Design review of a minibinder against a Lokiarchaeota JAB1/MPN/MOV34 protein

The target was the JAB1/MPN/MOV34 metalloenzyme domain-containing protein from Candidatus Lokiarchaeota archaeon.

Target sequence: MNVYSRIKIRRSHLNILNEWALECAPMEAPALLVGKVETKNNGELIAIVSDVYPMPNIEQSTVRFQIDPEEYYKIFQAAEEENKLIVGIFHSHPMEAKPSGVDLPFMKLHGNIWVILSTTQQENRLKAYQYINDRLNKIKIEIVE

Starting binder sequence: MKKKKLSKKIQKFIRKILKHFSSINGEMFEKIIDEFLNEVSDDDDESDDEKMRKFLKIIFKLF

Predicted starting complex, target first:
Amino acid sequence: MNVYSRIKIRRSHLNILNEWALECAPMEAPALLVGKVETKNNGELIAIVSDVYPMPNIEQSTVRFQIDPEEYYKIFQAAEEENKLIVGIFHSHPMEAKPSGVDLPFMKLHGNIWVILSTTQQENRLKAYQYINDRLNKIKIEIVE
Amino acid sequence: MKKKKLSKKIQKFIRKILKHFSSINGEMFEKIIDEFLNEVSDDDDESDDEKMRKFLKIIFKLF
């Protein structure tokens, strides 16, 4: 497994994700982040998001989310056809932008970037993480205009 | 052996999914494959697409 150093997200995509999170609040609002990965000289990865897909939360919960595996499959296959990957998972919290205990099993499975937006904080609302090598790493978010 | 009944397309998909879900170990893999083969062996002929969807659903049950 490789460590990500940052994730590049367009402002237009962040606007979509923010509107989705507000629409669903206080329920958690998940989305899939699709794009490409560049490898730095030191082997670290940079995720470049090209598409965002808001997903229904089939749990309809304020403390957890689940994504329909049928929808996940569709997006995984569509990305493959364009030589892209699901590079990360977004979801919103009605509390701090930090992984919860219920998030950790999915984070351990995926090993990709997790982008979390708080719908209630005024500052530090958007954070990114990767769980890798038994550690939770913070990932830099670079907003592309 | 059992793997000879799976199309090349499905085998390639399985490898991609296991690479994508990096924490699936050998014991988890054996359980996933056993459940998958049981589900496809009991059905009418299914498309590769339907089989691949079943495989992913089994993984999601782990979480």

All structures and binding effects described here were predicted by computation, not measured.

In round 1, R53H produced weaker predicted binding than the starting design, which remained the template. Arg53, in the binder's third helix, had rested against target Glu70 and Tyr73 and formed a salt bridge with Glu70. Histidine kept both neighbours without the bridge. Elsewhere, binder His20, Leu56 and Lys57 lost their packing against target His110, Tyr72 and Glu70, respectively. This wider loosening may have mattered more than the missing charge.

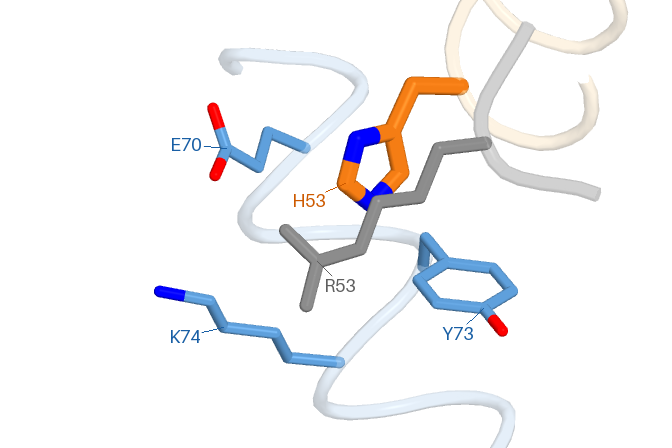
R53H beside target Glu70, Tyr73 and Lys74, with the old side chain in gray, the new one in orange and target residues in blue. Throughout, dashed lines are the polar contacts of just the one model drawn; the text goes by what most predictions agree on, which may be fewer bonds.

Round 2 tried F60V. Relative to the template, predicted affinity was sharply lowered, and the substitution was dropped. Binder Phe60, also in the third helix, had lain against target Pro69 and Tyr72. The variant could not be placed reliably on the target, so its contacts were unknown. A short, branched valine probably could not cover the same surface as the ring.

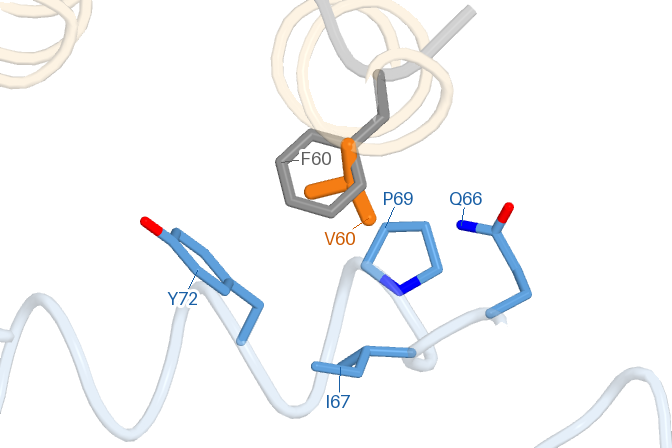
F60V with target Gln66, Ile67, Pro69 and Tyr72.

In the F21L variant of round 3, predicted recognition of the target was far poorer than in the template. From a binder loop, Phe21 had touched target Tyr72, Leu109 and His110, whereas leucine yielded no trustworthy model of the complex. Since leucine is also hydrophobic, the size and flat shape of the ring seemed to matter. Phe21 stayed.

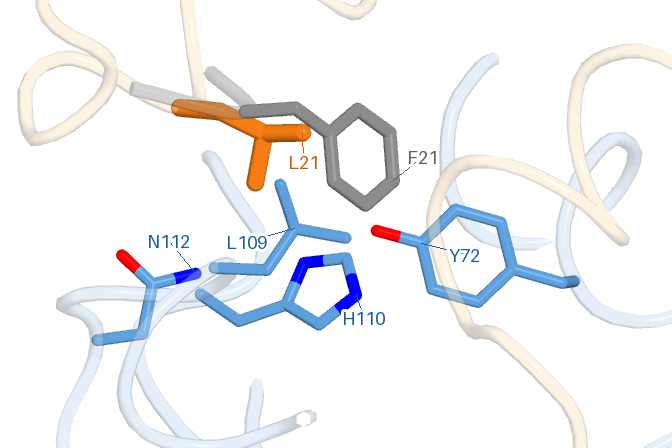
F21L with target Tyr72, Leu109, His110 and Asn112.

With I17M and F63L in round 4, the complex was expected to form about as readily as with the template. In the binder's first helix, Met17 met target Phe76 as isoleucine had. At the binder's C-terminus, Leu63 kept target Phe106 and Leu109 but no longer reached Pro105, and binder His20 also lost its packing on target His110. Both sites appeared to accept another hydrophobic residue, although opposing effects could have cancelled. Neither substitution was kept.

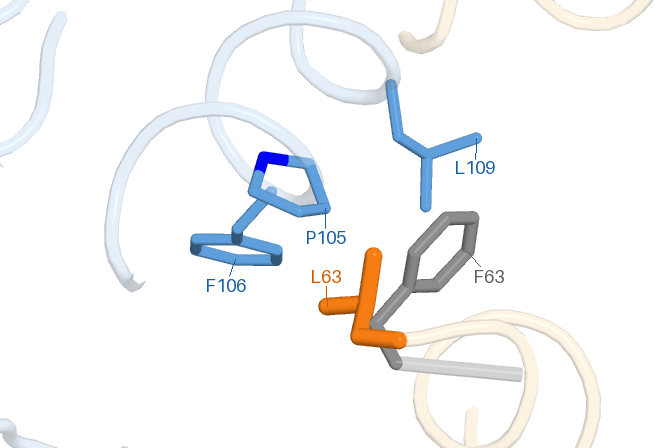
F63L with target Pro105, Phe106 and Leu109.

Checked in silico in round 5, K57R looked like an upgrade, and it entered the template. Lys57, in the binder's third helix, had leaned on target Pro69 and Glu70 and made a salt bridge with the latter. Arginine retained the bridge and the Pro69 contact but not the packing against Glu70, while binder Phe63 slipped off target Pro105. Its broad guanidinium group may have paired better with the carboxylate, but the contacts alone did not explain the gain.

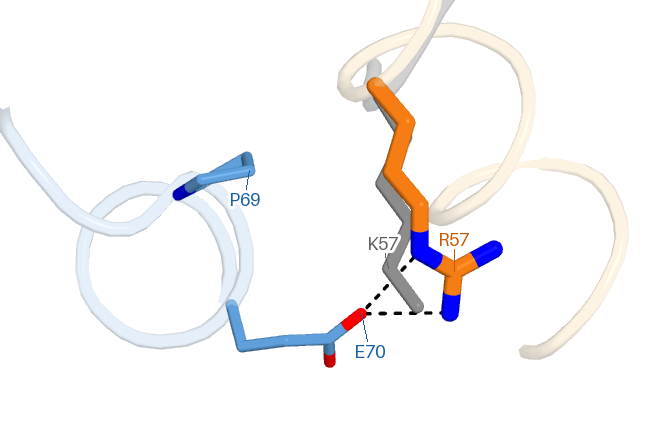
K57R with target Pro69 and Glu70.

In round 6, the L56Y variant was set against the template, and its modelled binding was far inferior. Leu56, in the binder's third helix, had nestled against target Tyr72 and Tyr73. Tyrosine kept Tyr73 but left Tyr72 for Glu70, to which it hydrogen bonded. The whole binder shifted, picking up contacts such as that of its Met28 with target Leu109, while its Phe13 lost target Phe76 and its His20 lost target Leu85 and a hydrogen bond to the Ile86 backbone. The larger, more polar side chain probably did not fit the original space, and leucine was retained.

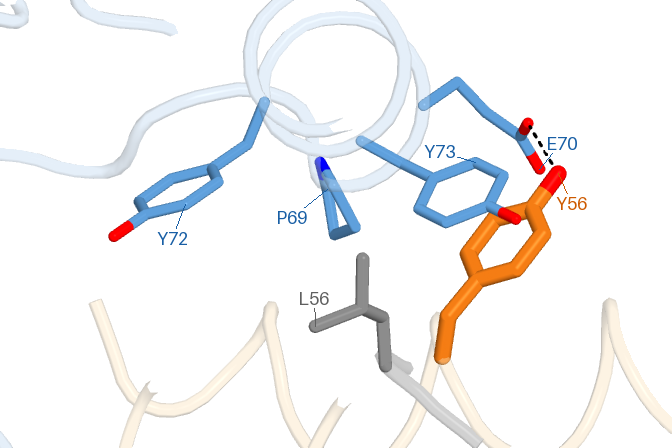
L56Y with target Pro69, Glu70, Tyr72 and Tyr73.

What I24V and D49Y produced in round 7 was much weaker predicted binding, and both were discarded. Ile24, in a binder loop, had only grazed target Leu109, while Asp49 in the third helix had both touched and hydrogen bonded to target Tyr73. No dependable arrangement emerged for the variant. Replacing a small hydrogen bond acceptor with a bulky ring seemed the likelier cause, but neither substitution was tested alone.

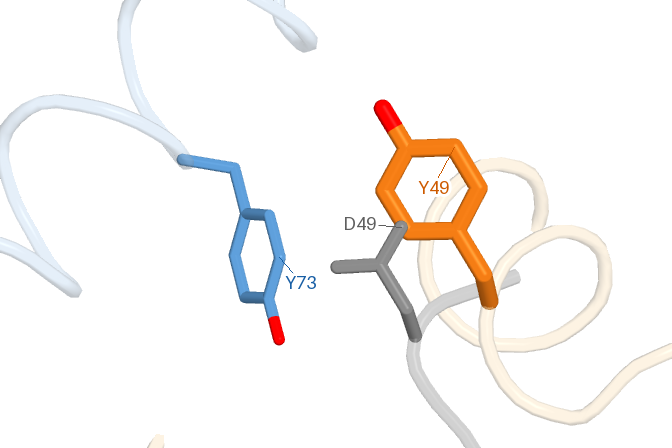
D49Y with target Tyr73.

Round 8 considered F60H. Computed affinity fell far below that of the template, which stayed as it was. Binder Phe60 had covered target Ile67, Pro69 and Tyr72, and with histidine the binder's placement became uncertain. A ring alone was apparently insufficient, perhaps because imidazole is too small and polar for this largely nonpolar patch.

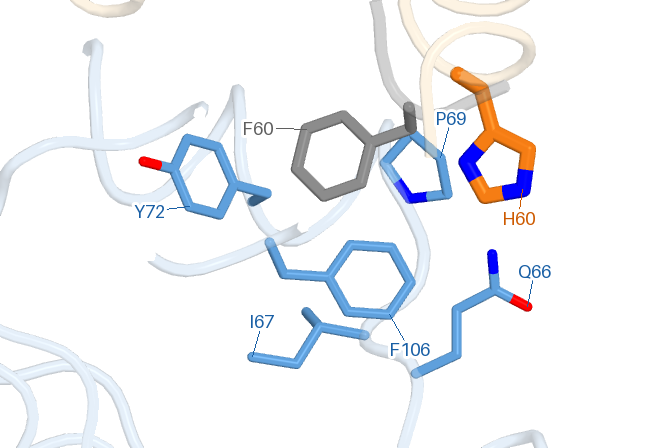
F60H with target Ile67, Pro69, Tyr72 and Phe106.

In the R53I variant of round 9, predicted recognition was improved, and this variant became the template. Binder Ile53 lay against target Glu70 and Tyr73 as arginine had, and binder Phe63 regained target Pro105. The salt bridges from binder positions 53 and 57 to Glu70 both disappeared, so they seemed dispensable. Isoleucine may have offered Tyr73 a better nonpolar surface than either arginine or the histidine tried earlier.

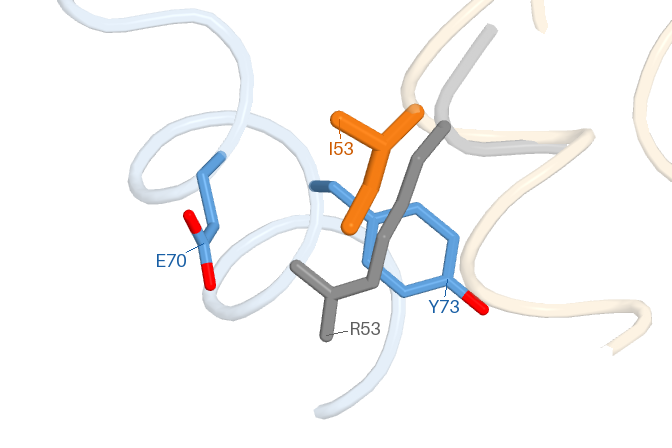
R53I with target Glu70 and Tyr73.

When the binder underwent I24W in round 10, its complex was predicted to form less readily, and isoleucine was kept. Despite its bulk, binder Trp24 engaged only target Leu109, as Ile24 had. Binder His20 gained hydrogen bonds to target Tyr72, His110 and Asn112 but parted from Leu85. The indole may have disturbed the seating of the loop, though the contacts gave no clear reason for the decline.

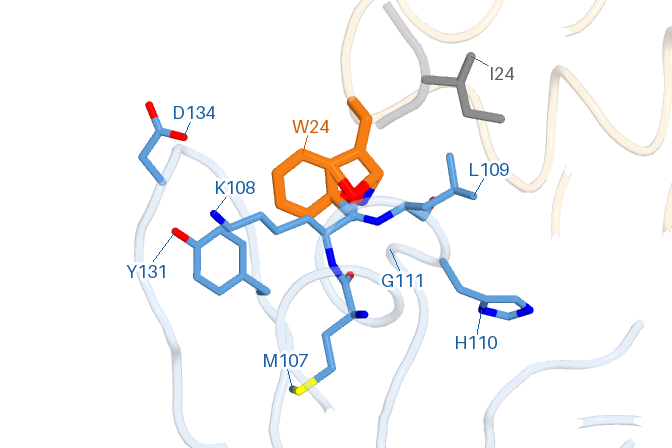
I24W, with the old binder laid onto the new pose, near target Lys108, Leu109, His110 and Tyr131.

Checked computationally in round 11, F21H with R57E looked like a large downgrade, and neither was carried forward. Binder His21 stayed against target Leu109 and His110 and hydrogen bonded to the Leu109 backbone, but lost Tyr72. Its neighbour His20 came away from target Phe76, Leu85 and the Ile86 backbone. Binder Glu57 still touched target Pro69, but brought a negative charge near Glu70. Poorer packing, charge repulsion or both could have been responsible.

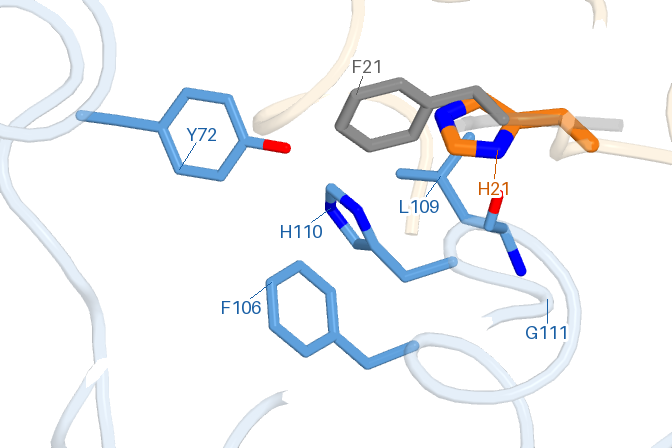
F21H with target Tyr72, Phe106, Leu109 and His110.

Round 12 set a variant carrying K16L and I17F against the template and found its predicted binding greatly inferior. In the binder's first helix, Leu16 remained beside target Glu80 but could not make lysine's salt bridge. Binder Phe17 met target Tyr72 instead of Phe76, while binder Phe21 lost Tyr72, suggesting that the rings competed. Binder Phe60 also lost target Ile67, although binder Ile59 gained target Leu109. The effects of lost charge and added bulk could not be separated, and both substitutions were dropped.

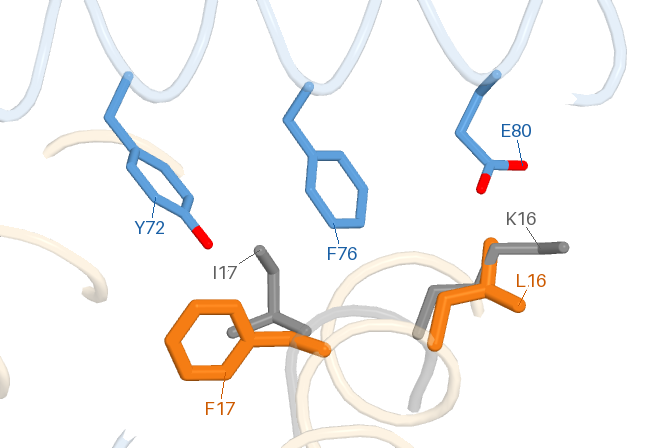
K16L and I17F with target Tyr72, Phe76 and Glu80.

In round 13, F13K and H20Y together produced tighter predicted binding, and both joined the template. In the binder's first helix, Lys13 traded phenylalanine's packing against target Tyr73 and Phe76 for a hydrogen bond to Tyr73. Binder Tyr20 preserved histidine's contacts with target Phe76, Ile86 and His110, its hydrogen bond to the Ile86 backbone and its main-chain bond with Gly111, but not its contact with Leu85. Binder Ile17 and Ile53 newly reached target Tyr73 and Pro69, respectively, and binder Asp49 gained a hydrogen bond to target Gln77. Both helices may have settled more closely, but the credit belonged to the pair.

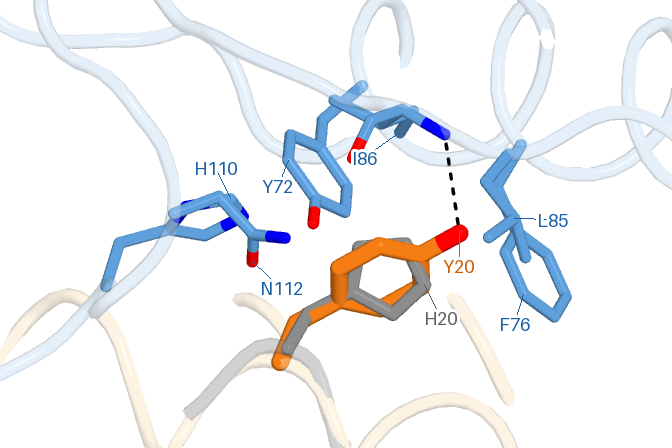
H20Y with target Tyr72, Phe76, Leu85, Ile86 and His110.

Round 14 introduced F63Y. Predicted affinity was neither appreciably raised nor lowered, and the template was unchanged. Binder Tyr63 held on to target Phe106 but gave up Pro105 and Leu109. As in round 4, the exact packing of this terminal residue seemed to matter little.

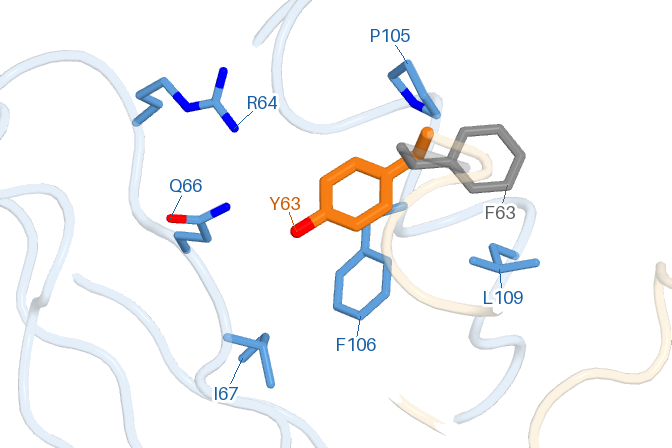
F63Y with target Pro105, Phe106 and Leu109.

In the K13R and F21L variant of round 15, modelled recognition was poorer than in the template, and the pair was set aside. Binder Arg13 lost the hydrogen bond and merely brushed target Tyr73, Phe76 and Gln77. Binder Leu21 kept target Leu109 but not Tyr72 or His110. New contacts from binder Tyr20, Ser22 and Ser23 to target Leu85, Leu109 and Lys108, respectively, did not compensate. Round 3 pointed to leucine as a likely cause, while the part played by arginine remained unknown.

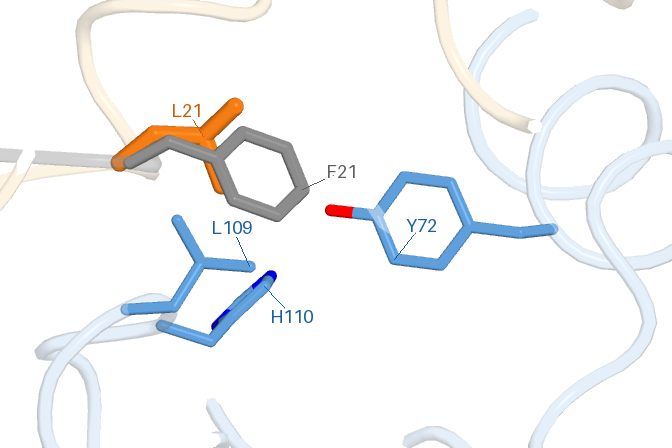
F21L with target Tyr72, Leu109 and His110.

With F60K in round 16, the complex was expected to form less readily, and phenylalanine stayed. Binder Lys60 kept target Pro69 and both touched and hydrogen bonded to Gln66, but left Ile67 and Tyr72. Binder Ile53 and Phe63 also lost target Pro69 and Pro105, respectively. Like valine and histidine, lysine apparently could not replace a broad nonpolar face.

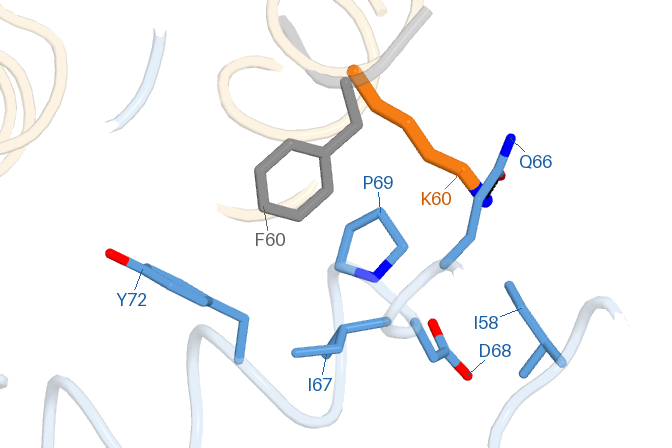
F60K with target Gln66, Ile67, Pro69 and Tyr72.

The best design was the template from round 13, carrying F13K, H20Y, R53I and K57R. It was predicted to bind far better than the starting design, and its interface was modelled with confidence.

Final binder sequence: MKKKKLSKKIQKKIRKILKYFSSINGEMFEKIIDEFLNEVSDDDDESDDEKMIKFLRIIFKLF

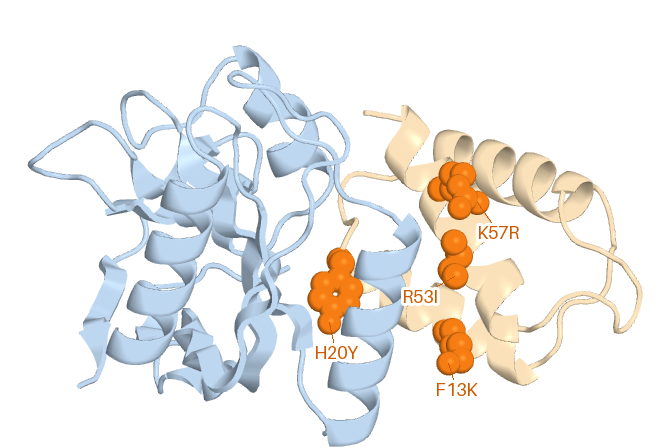
The whole final complex, with the target in pale blue, the binder in pale orange and the side chains that differ from the start as orange spheres.

The predictions favored a binder built around nonpolar contact with target Tyr72 and its neighbours. This meant phenylalanine at binder position 21, spanning to target Leu109 and His110; phenylalanine at 60, covering Ile67 and Pro69; and leucine at 56, against Tyr72 and Tyr73. Beside that core they preferred binder Ile53 over arginine or histidine, Arg57 over lysine, and Lys13 together with Tyr20. Binder position 63 tolerated tyrosine, and also leucine when paired with Met17.

The predictions argued against smaller or more polar residues at binder positions 21 and 60, and against large rings at 24 and 56, even where new hydrogen bonds appeared. More tentatively, since the evidence came from paired substitutions, they favored keeping binder Lys16 opposite target Glu80, binder Asp49 beside target Tyr73 and Gln77, a nonaromatic hydrophobic residue at binder position 17, and no negative charge at 57.